The target is an RHS repeat protein from Idiomarinaceae.

Target sequence: MNGTSTTLSYDGIGRVTQRSSGDVNETFSYDNCSYGVGKLCRTTDRAGSTDYDYTAAGQLASMTRSILGASYTTQWVYDDEGRVIEISYPSGILVDYEYDGMVVK

Starting nanobody, numbered sequentially along the chain: QVQLVESGGALVQPGGSLRLSCAASGFTISESSSRWYRQAPGKEREWVAGMNPTGTITSYEDSVKGRFTISRDDARNTVYLQMNSLKPEDTAVYYCNVLYRRSYWGQGTQVTVSS

Computed backbone of the complex, before any changes:
């Protein structure tokens, strides 16, 4: 099906809060998550939602995709220099990184 | 200052159960990834179980799946390892490991399963 025009909605400071085009309908919410002031905290689409949380340093700490009643969470752990030292995947896999060489669990 | 203190290690008969505790201080446990490792005499330290910071993802080494459960009590700032159906090959020093900006280790607690 060919798309039509895109419609955008904005909050009071000019950030996109909704995008609609054909059968696409997405929402975007800001500020209301862990350390989330000034940051994207939640999106929705026709299949479900995605939620974000951040570290105190402003880096992405978690992302949770919710579809059909199930949730899939990815998480990041950072060192004092802001480099990723572990990623947790929804499958249960944990991958660790060492920055004098890569270490995989 | 970050500190991890393990407890609950004991001598137990095969088929028995133990619950290990790892009490954390100096940080909030729900902001970190938590793991249990073990080391038997003459062997390398091996990963046993892990839990992501929110506690929504847990994972286990194949030989302990279905017998061991990692869990957490955020109010007590403590992570646990429930060990059921213990076997002589589970005999080891068990270590708590936390990833919170860097890796921290406890001093270990001895589990002995006598045949």
């Amino acid at each position: 099906m060919n798309g039509t025009s895109t419609t955008l909605s904005y909050d009071g400071i000019g950030r996109v809060t909704q995008r609609s085009s054909g059968d696409v309908n997405e929402t975007f919410s800001y500020d209301n998550c862990s350390y989330g002031v000034g940051k994207l905290c939640r999106t929705t689409d026709r299949a479900g939602s995605t939620d974000y949380d951040y570290t105190a340093a402003g880096q992405l700490a978690s992302m949770t995709r919710s579809i059909l009643g199930a949730s899939y969470t990815t998480q990041w752990v950072y060192d004092d220099e802001g480099r990723v030292i572990e990623i947790s995947y929804p499958s249960g896999i944990l991958v660790d990184y060492e920055y004098d060489g890569m270490v995989v669990k | 200052q970050v500190q991890l203190v393990e407890s609950g290690g004991a001598l137990v008969q095969p088929g028995g159960s133990l619950r290990l505790s790892c009490a954390a201080s100096g940080f909030t446990i729900s902001e970190s990834s938590s793991r249990w490792y073990r080391q038997a005499p003459g062997k390398e330290r091996e990963w046993v179980a892990g839990m992501n910071p929110t506690g929504t993802i847990t994972s286990y080494e194949d030989s302990v799946k279905g017998r061991f459960t990692i869990s957490r009590d955020d109010a007590r700032n403590t992570v646990y390892l429930q060990m059921n159906s213990l076997k002589p090959e589970d005999t080891a020093v068990y270590y708590c490991n936390v990833l919170y900006r860097r890796s921290y280790w406890g001093q270990g607690t001895q589990v002995t399963v006598s045949s």

All structures and binding effects here are computed predictions, not measurements.

## Trial 1: T54Y/L99Y

What happens when T54Y/L99Y puts tyrosines into the nanobody's CDR2 and CDR3 loops? The starting design has no reliable placement on the target, so the partners of its T54 and L99 are unknown.

The variant is predicted to bind more weakly. It cannot be placed reliably either, leaving no contacts to explain the decline.

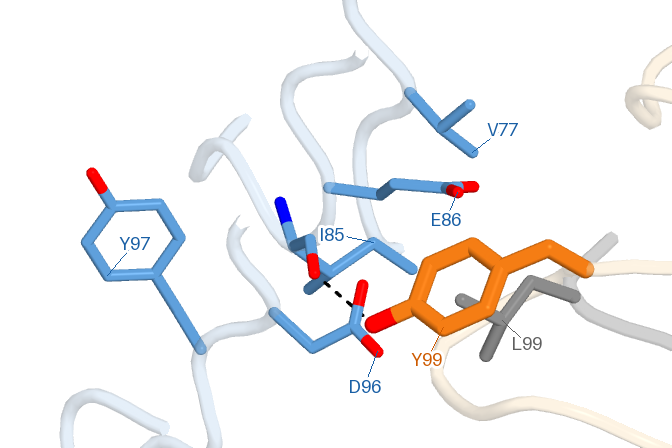
L99Y with target V77, I85, E86 and D96; close-ups show the old side chain in gray, the new one in orange and target residues in blue. Each close-up shows one of several predicted models, with close polar atoms joined by dashes; only those that persist from model to model count as bonds in the text.

## Trial 2: S33Y/R101D

How does the starting design respond to S33Y/R101D, which enlarges a CDR1 residue and reverses a CDR3 charge? Neither original residue has known contacts.

The pair is expected to hurt. The binding position remains uncertain, and the effects of size and charge cannot be separated.

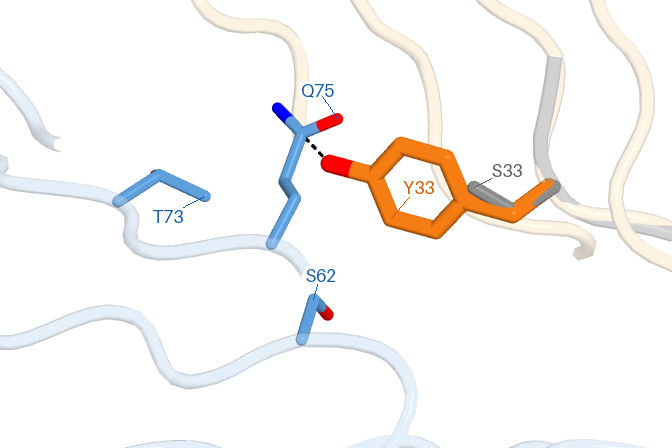
S33Y with target S62, T73 and Q75, the old binder overlaid on the new pose.

## Trial 3: S33N/N52Q

What about S33N/N52Q, which lengthens two polar binder side chains whose partners are undefined?

The modelled interaction gets weaker. Both new amides could form hydrogen bonds, but there is no dependable structure to show whether they do.

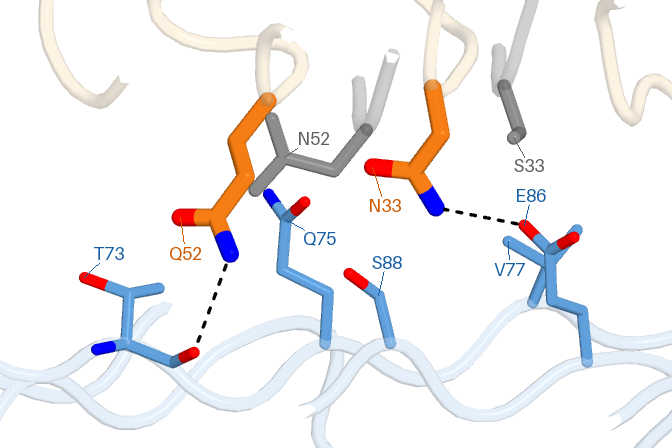
S33N/N52Q with target T73, Q75, V77, E86 and S88.

## Trial 4: G50S/P53N

What does G50S/P53N do by replacing a flexible glycine and a rigid proline in CDR2, neither with established contacts?

This variant is expected to be a weaker binder than the start. The loop's preferred shape may change, though its placement is too uncertain to support an explanation.

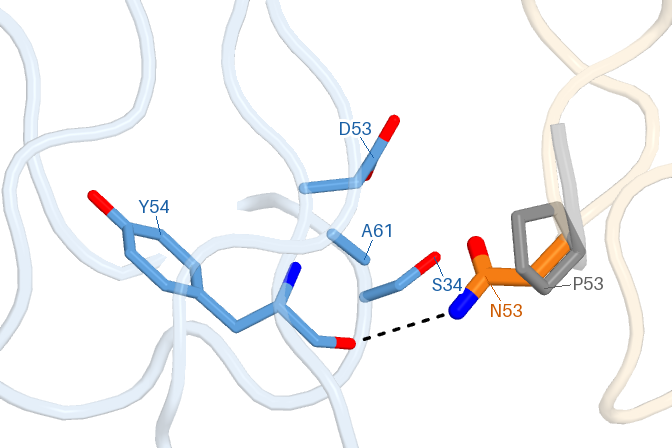
P53N with target S34, D53, Y54 and A61, the old binder overlaid on the new pose.

## Trial 5: P53R/R101G

How does P53R/R101G fare, adding an arginine to CDR2 and removing one from CDR3? What the old residues touch is still unresolved.

It is predicted to destabilize the complex. No trustworthy contacts emerge to say why, and the starting design remains the parent.

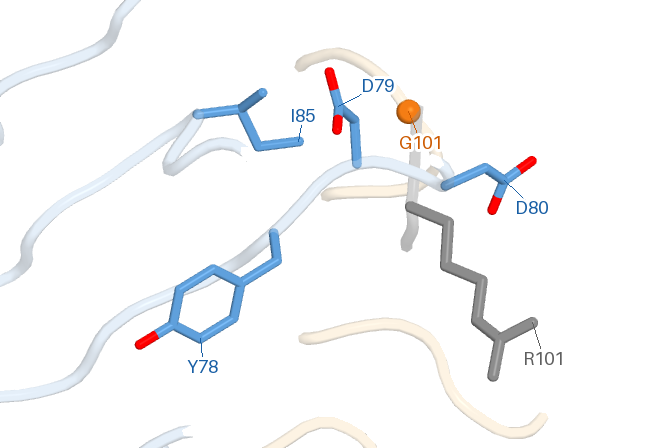
R101G with target Y78, D79, D80 and I85.

## Trial 6: T54S

What follows from T54S, which trims a methyl group from a CDR2 threonine with no assigned partner?

The variant is predicted to bind more tightly and becomes the parent. It has a well-defined position on the target, with binder S54 hydrogen bonding to target Q75 through both backbone and side chain. Threonine also carries a hydroxyl, so losing the methyl may simply let this residue settle into a better bonding geometry.

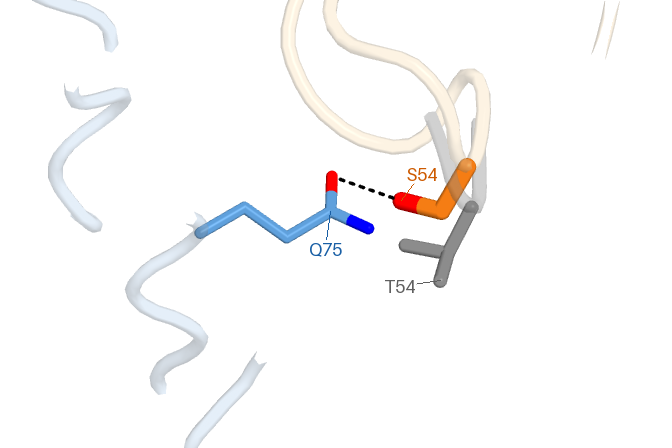
T54S with target Q75.

## Trial 7: L99I

How does the new parent take L99I in CDR3, where its leucine rests against target E86?

The modelled interaction gets much weaker, and the nanobody loses its defined placement. Isoleucine is the same size but branches nearer the backbone, which may fit poorly in this parent's particular surroundings.

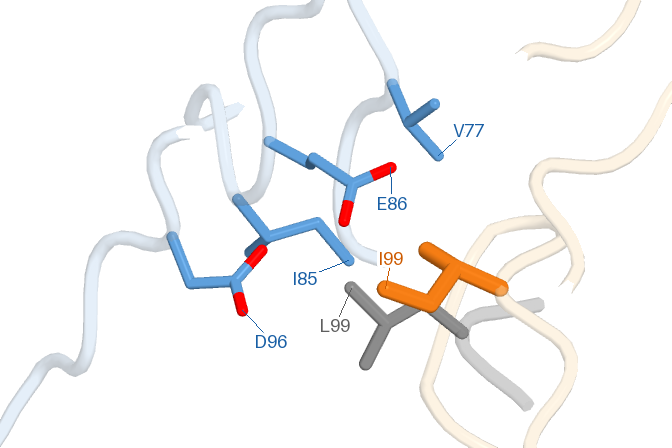
L99I with target V77, I85, E86 and D96.

## Trial 8: P53Q/R101L

What is the effect of P53Q/R101L? Binder P53 lies against target Q75 and V77, while binder R101 touches target D80 and shares a backbone-to-backbone hydrogen bond with it.

The mutations are expected to hurt badly, and no reliable arrangement survives. Removing proline may loosen CDR2, and leucine offers an acidic neighbour no polar side chain, but either change could be responsible.

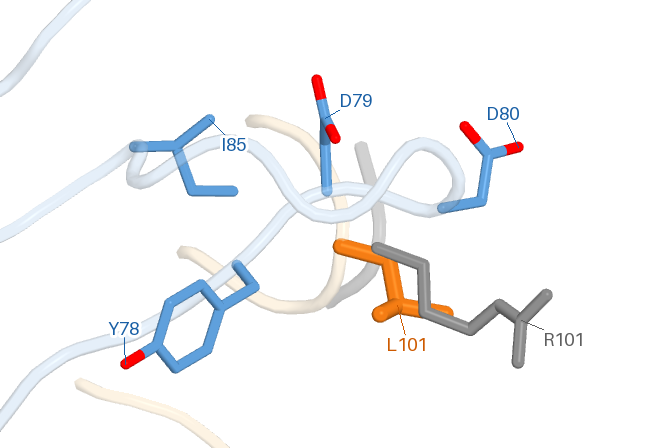
R101L with target Y78, D79, D80 and I85.

## Trial 9: N52D/L99A

What comes of N52D/L99A? In CDR2, N52 hydrogen bonds to target Q75 and S88, and in CDR3, L99 contacts target E86.

The variant is predicted to bind far more weakly, with no clear position on the target. Aspartate gives up the amide's hydrogen bond donor and brings negative charge toward an acidic surface, while alanine removes packing bulk. Both are plausible costs.

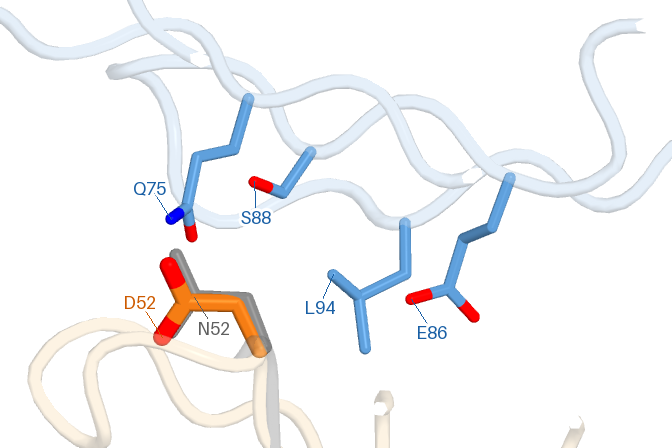
N52D with target Q75, E86, S88 and L94, the variant overlaid on the parent's pose.

## Trial 10: R35K/I57L

How do the conservative mutations R35K/I57L play out? R35 in CDR1 forms salt bridges with target E86 and D96, and I57 in CDR2 sits against target S88, G92 and L94.

Together they are predicted to stabilize the complex, and both carry forward. Binder K35 keeps the salt bridges and also touches target L94, while binder L57 lies against the target loop at P90 and G92. Elsewhere, binder S33 gains contact with target L94, but binder N52 and P53 lose target S88 and V77, respectively. Better packing around preserved charge pairs may explain the gain, though neither mutation is tested alone.

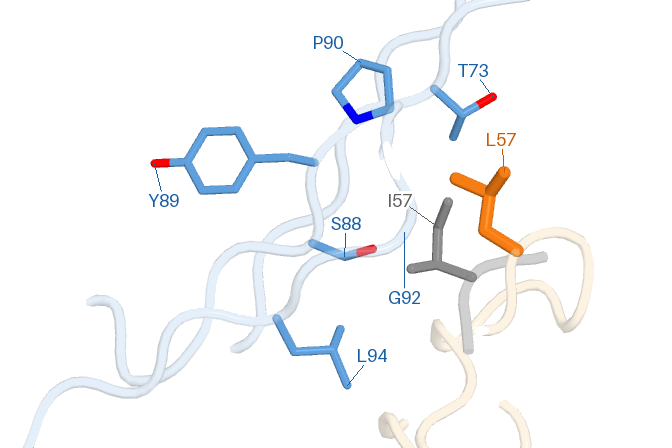
I57L with target S88, P90, G92 and L94.

## Trial 11: P53S/L57S

What if P53S/L57S places two serines in CDR2? The parent's P53 contacts target Q75, and its L57 contacts target P90 and G92.

The result is expected to be a much weaker binder, and its placement becomes uncertain. Small polar serines probably cannot replace the nonpolar surface of proline and leucine.

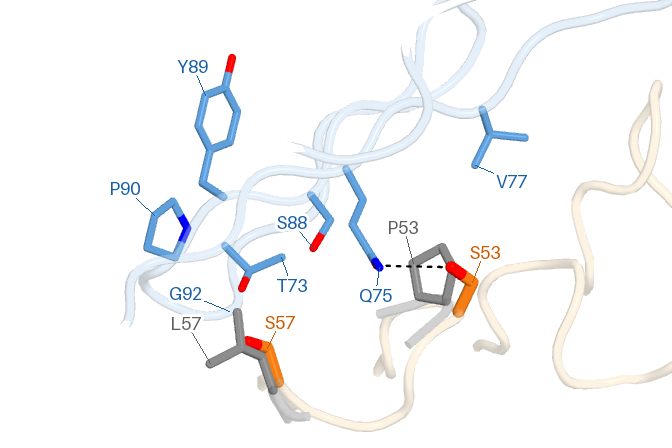
P53S/L57S with target Q75, V77, P90 and G92.

## Trial 12: P53F/T58V

Where does P53F/T58V lead, making CDR2 more hydrophobic? Binder P53 meets target Q75, while binder T58 only grazes target G92.

The modelled interaction gets weaker, so the parent stays. Binder F53 retains target Q75 and reaches target A61, and binder V58 still just brushes target G92. Binder S33, however, loses target L94. The ring's extra reach may come at the cost of a loop shape that proline supports.

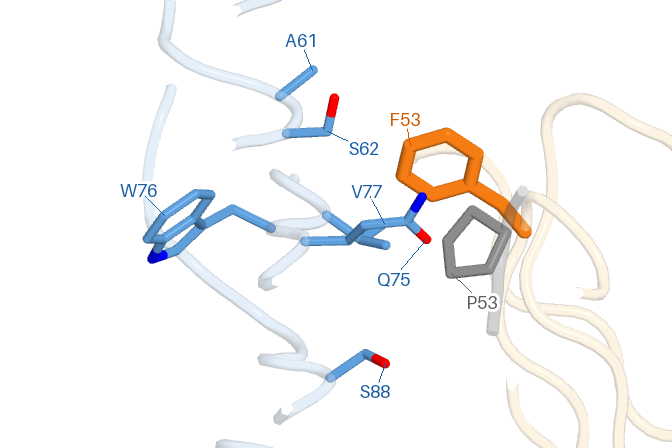
P53F with target A61, Q75, W76 and V77.

## Trial 13: S33G/L99I

What happens with S33G/L99I? In CDR1, S33 hydrogen bonds to target E86 and touches target L94. In CDR3, L99 now lies against target I85, E86 and D96.

The pair is expected to help, and this variant becomes the parent. Binder G33 bonds to target E86 through its backbone, and I99 keeps the leucine's partners. Binder S32 and S59 gain contact with target V77 and G92, respectively, and the backbone of binder S103 bonds to target E98. Binder N52 loses its bond to target Q75.

Since L99I alone is predicted to hurt badly in trial 7, context seems to matter. Glycine may let the loops reseat, but this parent also carries R35K/I57L, so the credit cannot be assigned.

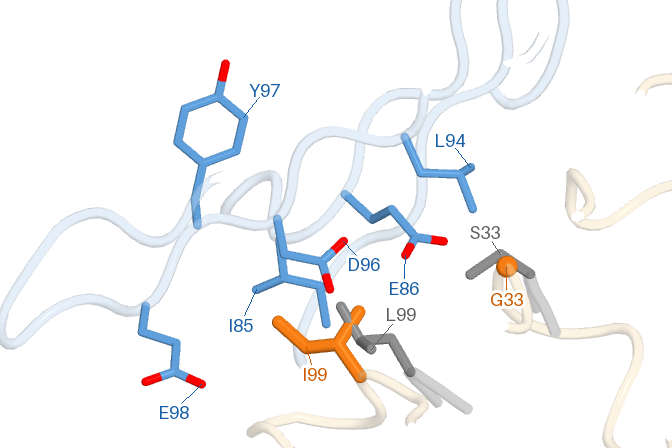
S33G/L99I with target I85, E86, L94, D96 and E98.

## Trial 14: G33R/T58V

How does G33R/T58V compare? The parent's G33 makes a backbone hydrogen bond to target E86, and its T58 skims target S91 and G92.

The pair is predicted to destabilize the complex severely, leaving no dependable placement. Arginine might seem a natural partner for target E86, but there may be no room for it here. T58V is compatible with a defined complex in trial 12, which casts suspicion on G33R without isolating it.

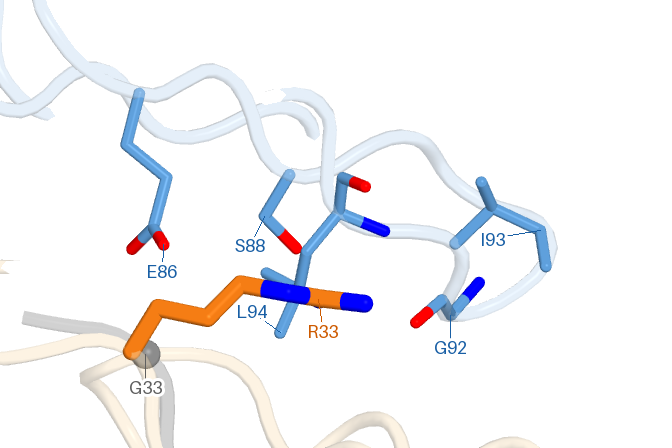
G33R with target E86, S88, G92 and L94, the variant overlaid on the parent's pose.

## Trial 15: K35N/R101D

What does K35N/R101D change? Binder K35 forms salt bridges with target E86 and D96 and touches target L94, while binder R101 now forms a salt bridge with target D80.

This variant is predicted to bind much more weakly and can no longer be positioned reliably. The likely reason is electrostatic: neither replacement can keep those salt bridges, and aspartate may repel target D80.

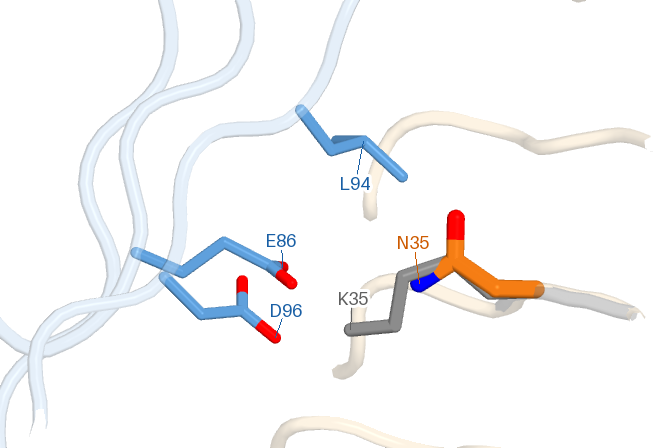
K35N with target E86, L94 and D96, the variant overlaid on the parent's pose.

## Trial 16: I99M/R101N

What results from I99M/R101N in CDR3? The parent's I99 contacts target I85, E86 and D96, and its R101 rests against target D80, pairing with its charge.

The modelled interaction gets stronger, and both mutations are kept. Binder M99 holds the same partners. Binder N101 gives up the salt bridge but nestles against target D79 and D80, hydrogen bonding to the latter's backbone and side chain. Those bonds may outweigh the lost charge pair, or flexible methionine may fit better; the trial does not separate the two.

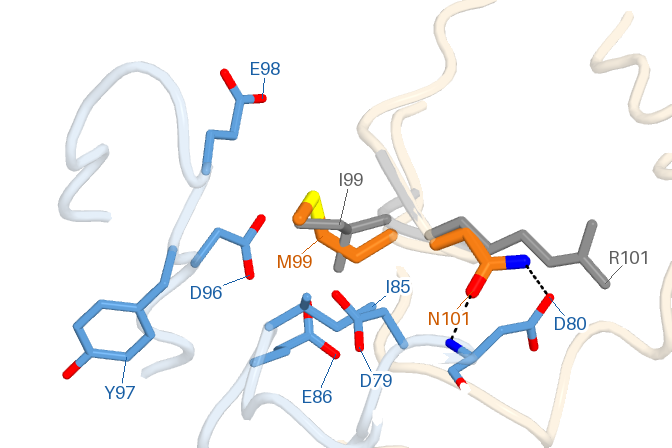
I99M/R101N with target D79, D80, I85, E86 and D96.

## What does this target want from a binder?

The best design carries S33G/R35K/T54S/I57L/L99M/R101N and is expected to be a far stronger binder than the start, with a confidently modelled interface.

Its sequence: QVQLVESGGALVQPGGSLRLSCAASGFTISESGSKWYRQAPGKEREWVAGMNPSGTLTSYEDSVKGRFTISRDDARNTVYLQMNSLKPEDTAVYYCNVMYNRSYWGQGTQVTVSS

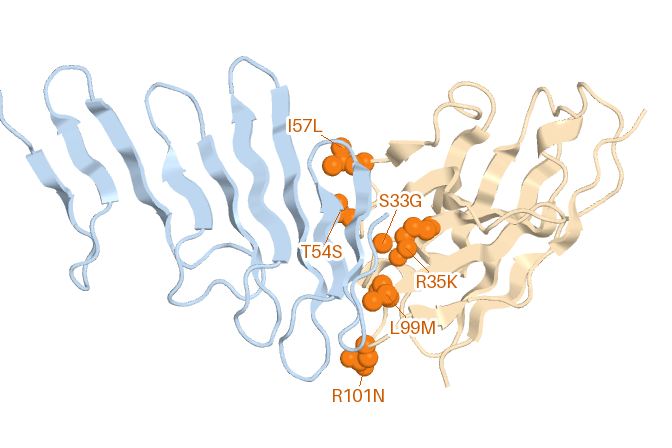
The whole final complex, with the target in pale blue, the binder in pale orange and side chains that differ from the start as orange spheres.

The predictions favor a binder that complements the acidic residues on the target's strands. In CDR1, that means lysine at 35 to pair with target E86 and D96, and a very small residue at 33, where glycine's backbone bonds to target E86. Binder S32 adds contact with target V77.

In CDR2, they favor proline at 53 and a small hydrogen-bonding serine at 54, both facing target Q75. Nonpolar leucine at 57 covers target P90 and G92, and serine at 59 bonds to the backbone of target G92. In CDR3, the preferred combination is flexible, nonpolar methionine at 99 across target I85, E86 and D96, with a neutral amide at 101 bonding to target D80.

The predictions argue against replacing binder P53, adding bulk at binder position 33, putting aspartate at 52 or 101, removing the charge at 35, or shrinking 57 or 99. These warnings all come from paired mutations, so they are tentative for any single residue, and a mutation's effect can depend on the rest of the binder.